# Design review: a nanobody against a gammaproteobacterial transferase

Target, a transferase from Gammaproteobacteria: MRGFVNFLIRKIKKDPDYKLDEDISLIALLEILFRRFFALLNGVFRQLLLLRKPGFWFISRGVSLLASSKLEVNGVVTIGKNVTLDAMSKNGIRLGSNITIPDNCFFRCTGVISDIGEGLIVGDNTGFGHNNFINAQGGVVIGCDVIIGPYVNILAENHNFGDSTIPIRKQGVTRKGIIIESDVWIGAGVSILDGVKIGKGTVIGAGSIVTKSIPEYSIALGNPCKVIKSRK

Starting nanobody, numbered sequentially rather than by an antibody scheme: EVQLVESGGGLVQPGRSLTLSCAASGFTVDDYKMGWYRQAPGKQRELVAAILGDLAFYADSVKGRFTISRDNAKNSIYLQMNSLRPEDTALYYCARLGESYLSDRVDVWGQGTQVTVSS

Modelled complex:
């Protein structure tokens, strides 16, 4: 049983080193397999409604897909409960392979229908945390092999406020976008503001507020987030 | 002044390789989405490849054959074109895409370099 399950998962995720924990009871394993099976059936159903050839989309209950014709996935995706993917944007939502979007994530591309956003692109093997929020109106690019902790906010839009003589709501927005390069680790509870590029191989400490770009291979933390050390 | 200067075009036989270069001045290439576009005679200009951060994007017609790269020290981008075909014949343009990282609007064009693939 375990050997066959390991083989299937290795093929599906294209991860030849995948191995089930030996402490998993047979009953727990069967429960997991049944949940995955029904998530796969739901994924097939959702893809057929989009007139697509079904791929390995594991979609839990309560998932909301807005503008789903603009949702592209290049391989395996696992989507947790009560996730919203709003792909209403110029570039849609484009996901690589082996992507996990856990429970209660909210990825929003729509600003207003008169001025839709730029969208979201995510590279292969990137894992999100529970309750991640992405505001992708200015465009968000997340590379490959990124690890994102729970309760991270990625906020790719900023209100202008430079003219103190008029209300902020009347000064418009800036939408430069956010880049998180490959091999980055974002700690739990981090907020990342518009215009930020987080360089390859960087670690952002939990609870940080990233207001400015961070160079590659850095260890950074704080509010405001500052580099405290180079990994190289 | 913002400028993009392409080089490396020429006449080449099918199946051979060619490397295009684009030197940028007046801005830092690492801060922008950069791309290569091409325009064949009688056709619209089309995206060939783009680079943003450490991610690269390719048109389906060139995937597996072309590679875009960036050299931040030389403030340049490159297009390595392998296994060239006659249908790759076009005027190739270097481009800087707009102020948003995901914008597909080009705000600066180079003057172009001709690539001709024929026997």

All structures and binding effects here are computed predictions, not laboratory measurements.

## Trial 1: L52V

Binder L52, in CDR2, rests against the target's strand residues V141 and I179. With L52V, predicted affinity rises, and this variant becomes the parent, the design that subsequent mutations build on. V52 touches only V141, binder L55 gains target G123, and binder D54 loses a backbone hydrogen bond to target E181. The smaller side chain may let the loop settle more comfortably.

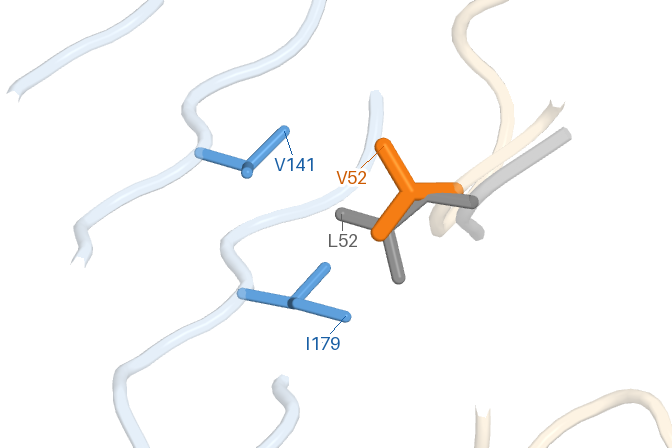
L52V near target V141 and I179, with the old side chain gray, the new one orange and target residues blue. Dashes in these pictures mark polar contacts in a single prediction; the description keeps to bonds found in a majority of the models.

## Trial 2: D54T+L102W

Binder D54 hydrogen-bonds to target S182, while L102, in CDR3, lies against target E118, G119, I121, G139 and V141. The pair is far inferior by the score and is dropped. No reliable pose emerges, so crowding by tryptophan and lost hydrogen bonds are only possibilities.

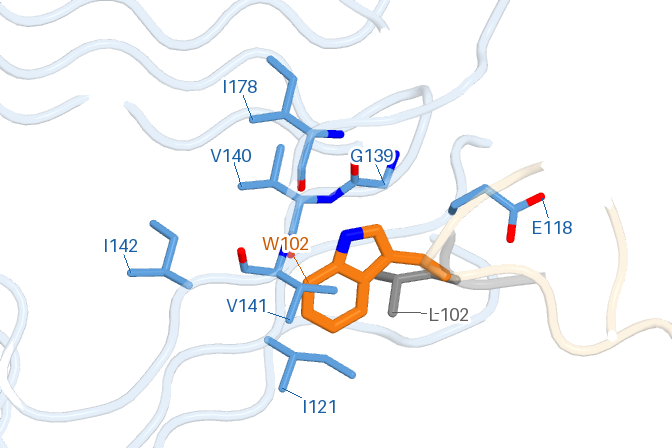
L102W laid onto the parent's pose, near target I121, G139 and V141.

## Trial 3: E99H+L102Y

Binder E99 only grazes target K176, whereas L102 covers the patch around target I121. The variant comes out behind in the prediction, and the parent stays. H99 makes no lasting contact, Y102 loses target E118, G119 and I121, and binder R105 nears the like-charged target K90. Tyrosine may fit this patch less well than leucine.

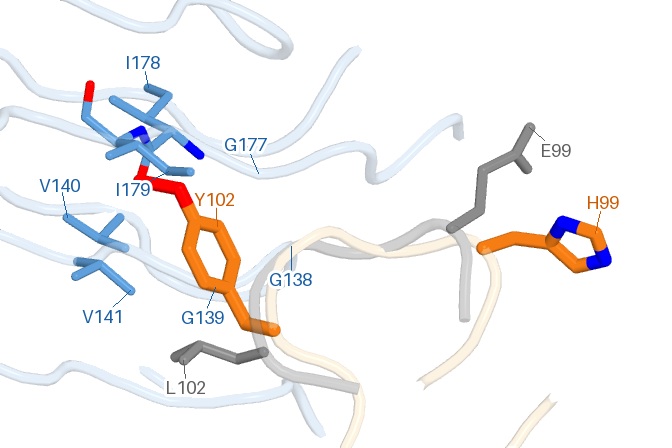
E99H+L102Y near target G139, V141 and I179.

## Trial 4: D30Y+L55T

Binder D30, in CDR1, forms a salt bridge with target K197 but sits near the target's acidic E181; L55 touches target G123, V141 and G143. The result is superior by the score, and both mutations carry forward. Y30 lies against E181 and K197 and hydrogen-bonds to E181, while T55 keeps only V141. Relief of charge repulsion may outweigh the lost salt bridge, though neither mutation is tested alone.

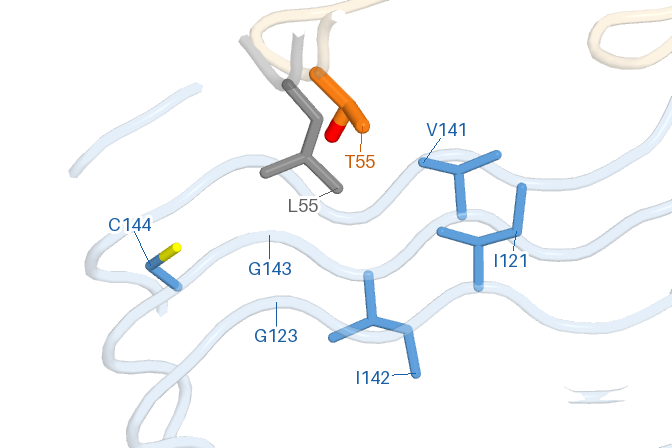
L55T near target G123, V141 and G143.

## Trial 5: Y30D+L102Y

Binder Y30 spans target E181 and K197, and L102 touches target E118, I121, G139 and V141. Predicted affinity falls sharply, so neither mutation is kept. The pose is too uncertain to interpret, but renewed repulsion may compound a poorly fitting tyrosine.

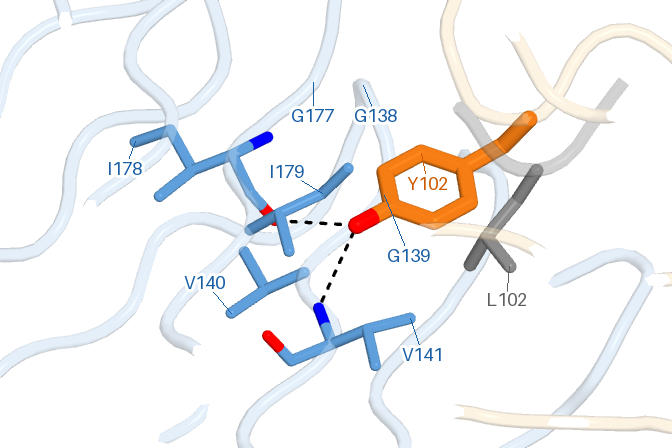
L102Y near target G139, V141 and I179.

## Trial 6: L102Q

This mutation puts a polar amide where binder L102 meets the target's hydrophobic I121 and V141. It is inferior by the score, and leucine stays. Q102 hydrogen-bonds to the backbone of target G119 but loses E118 and I121. The new bond apparently does not repay the lost packing.

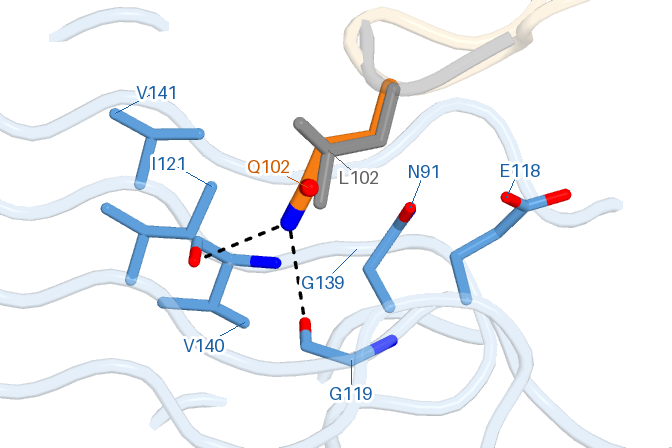
L102Q near target G119, I121 and V141.

## Trial 7: S100Q+Y101V

Binder S100 brushes target E118, G138, R175 and K176. Y101 lies along target K176 through I179 and hydrogen-bonds to the backbone of G195. The pair comes out ahead in the prediction and joins the parent. Q100 packs against E118 and bonds to the G138 backbone. V101 retains a backbone-to-backbone bond with K176 and touches target G139, G177 and I179, while binder L102 gains packing against target N91 and G119. CDR3 may now seat more closely.

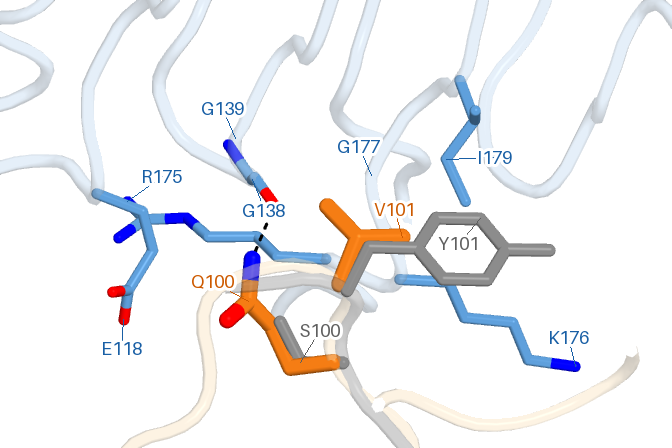
S100Q+Y101V near target E118, G138, K176 and I179.

## Trial 8: Q100G+L102Y

Binder Q100 contacts target E118 and G138, and L102 fills the patch bordered by target N91, I121 and V141. The variant comes out far behind in the prediction and is set aside. G100 only skims target K176, and Y102 loses target G119 and V141. Either loss could matter; this trial alone cannot separate them.

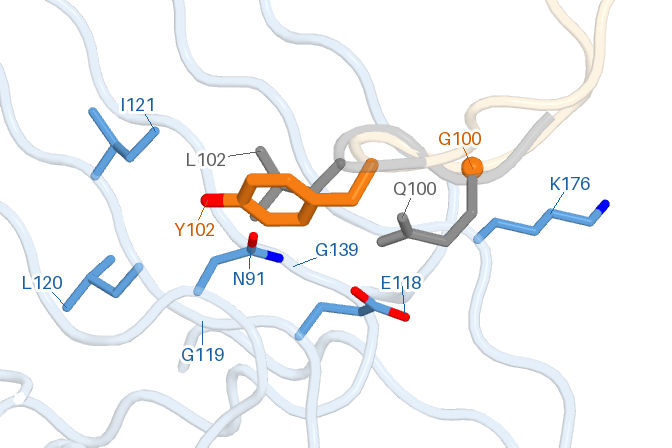
Q100G+L102Y near target N91, E118, I121 and K176.

## Trial 9: Q100D+L102N

Binder Q100 and L102 both touch target E118, with the leucine also covering I121 and V141. A large fall in predicted affinity leaves the parent in place. There is no dependable pose, but an acid near E118 and an amide on hydrophobic surface are both plausible liabilities.

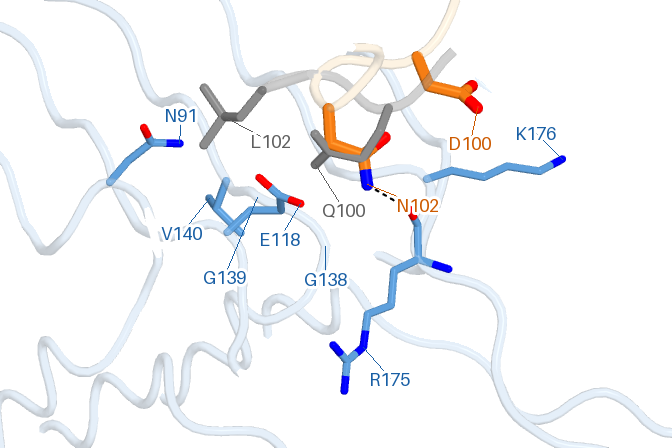
Q100D+L102N near target N91, E118 and G138.

## Trial 10: D31G+D54T

Binder D31 hardly reaches target K197. D54 hydrogen-bonds to both the side chain and backbone of target S182, and again has a backbone bond to E181. By the score, the variant is far inferior, and it is discarded. G31 remains marginal, while T54 keeps only a hydrogen bond to S182. The contacts point toward position 54, although glycine could also loosen CDR1.

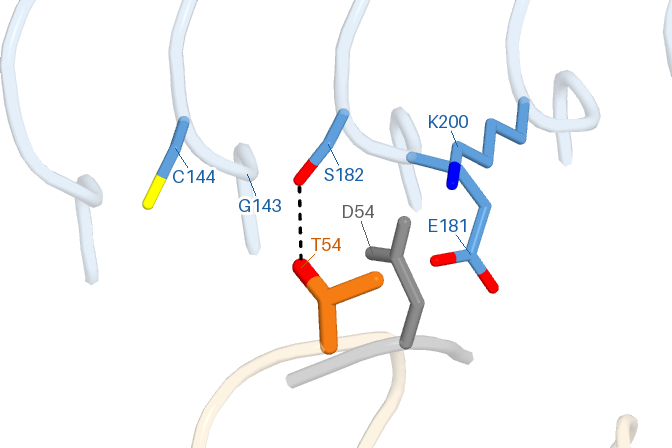
D54T near target E181, S182 and K200.

## Trial 11: Y30N+F57S

Binder Y30 lies against target E181 and K197, and F57, in CDR2, against target I121. Predicted affinity falls, so both aromatic residues stay. N30 hydrogen-bonds to K197 but loses E181, S57 has no stable contact, and binder L102 slips off I121. Reduced packing at either site could be responsible.

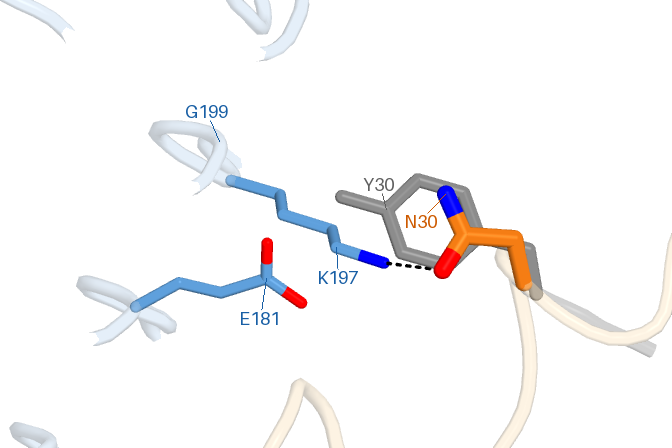
Y30N near target E181 and K197.

## Trial 12: Y30D+V101Y

These mutations restore two starting residues, replacing binder Y30 at target E181 and K197, and V101 at target G139, G177 and I179. The reversion comes out behind in the prediction and is not kept. D30 regains its salt bridge along with its like-charged neighbor. Y101 recovers the bond to target G195, but binder V52 and L102 lose some packing. The restored polar bonds seem not to cover these costs.

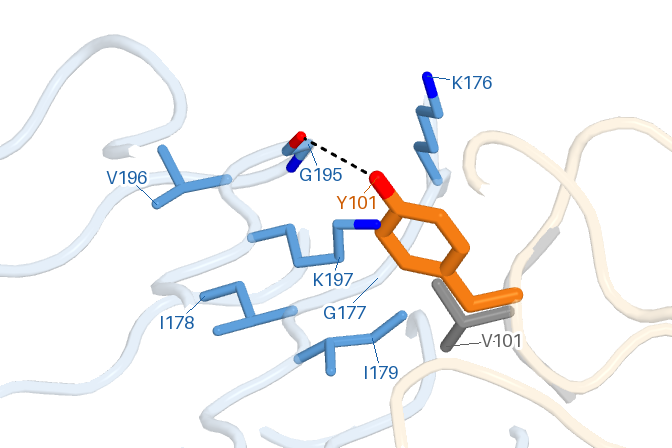
V101Y near target K176, I179 and G195.

## Trial 13: Q100G

This mutation removes the side chain of binder Q100, which contacts target E118 and G138. Predicted affinity is essentially unchanged, and the parent is retained. G100 only grazes target R175 and K176, so the glutamine's contacts appear dispensable. That implicates L102Y in trial 8 and suggests, less directly, that Y101V drives the gain in trial 7.

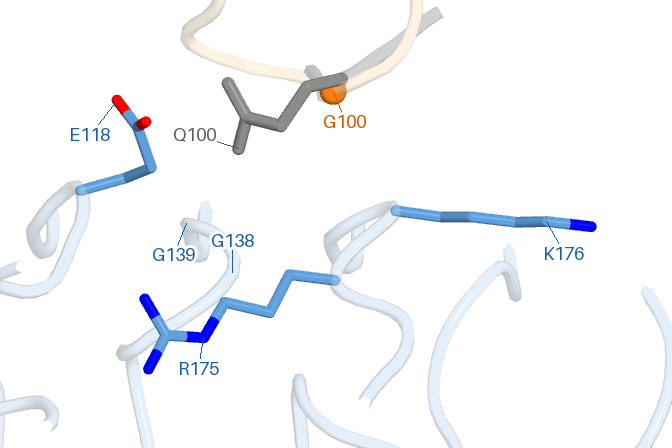
Q100G near target E118, G138 and K176.

## Trial 14: Y30E+D54N

Binder Y30 and D54 both contact target E181, and also reach target K197 and S182, respectively. The pair lands far behind in the prediction and is dropped. Without a trustworthy pose, contacts cannot explain this. Glutamate may repel E181, and asparagine may accept hydrogen bonds less well than aspartate.

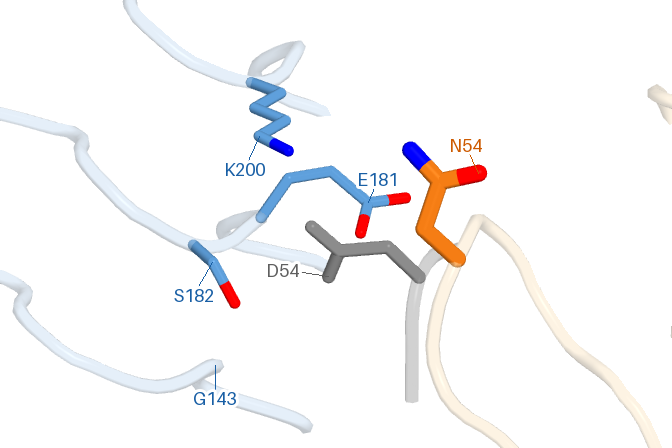
D54N near target E181, S182 and K200.

## Trial 15: D54R

Binder D54 bonds to target S182 while sitting near the like-charged E181, and D54R reverses its charge. Predicted affinity falls steeply, and aspartate stays. The variant has no well-defined pose. A short hydrogen-bond acceptor probably matters more here than complementing E181, in keeping with the losses in variants carrying threonine or asparagine.

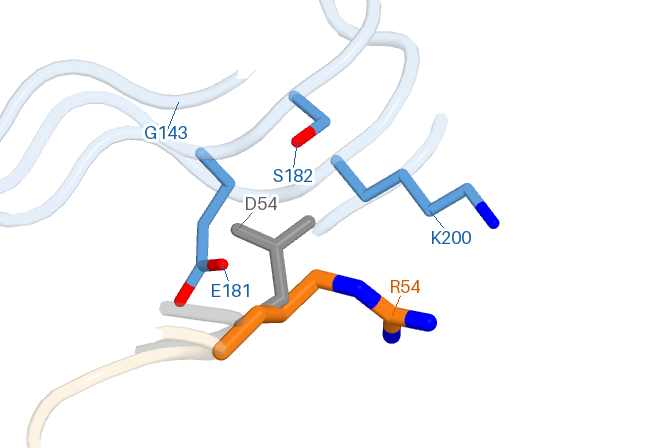
D54R near target E181, S182 and K200.

## The final design and what the target favors

The best design is the parent from trial 7, carrying D30Y+L52V+L55T+S100Q+Y101V, and it is far superior to the start by the score. Its interface is predicted with confidence.

Final sequence: EVQLVESGGGLVQPGRSLTLSCAASGFTVYDYKMGWYRQAPGKQRELVAAIVGDTAFYADSVKGRFTISRDNAKNSIYLQMNSLRPEDTALYYCARLGEQVLSDRVDVWGQGTQVTVSS

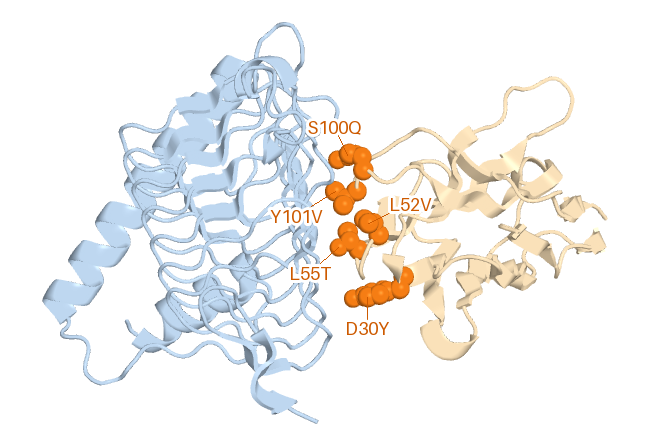
The final complex, with the target pale blue, the binder pale orange and side chains that differ from the start as orange spheres.

The predictions most clearly favor two binder anchors: aspartate at 54, bonding to target S182, and leucine at 102, covering target I121, G139 and V141. Every variant replacing either comes out behind, although only D54R and L102Q are tested singly. Aromatic or polar residues at 102 and arginine at 54 are disfavored.

Around these anchors, the predictions favor compact valines at binder 52 and 101, near target I179, and tyrosine over an acid at binder 30, beside target E181 and K197. Support for binder Y30, T55, F57 and V101 comes from paired mutations, while position 100 tolerates glycine. Overall, the predictions favor close nonpolar packing on the target's strands and hydrogen bonds to its E181–S182 loop, and they argue against trading the leucine's packing for an extra polar bond.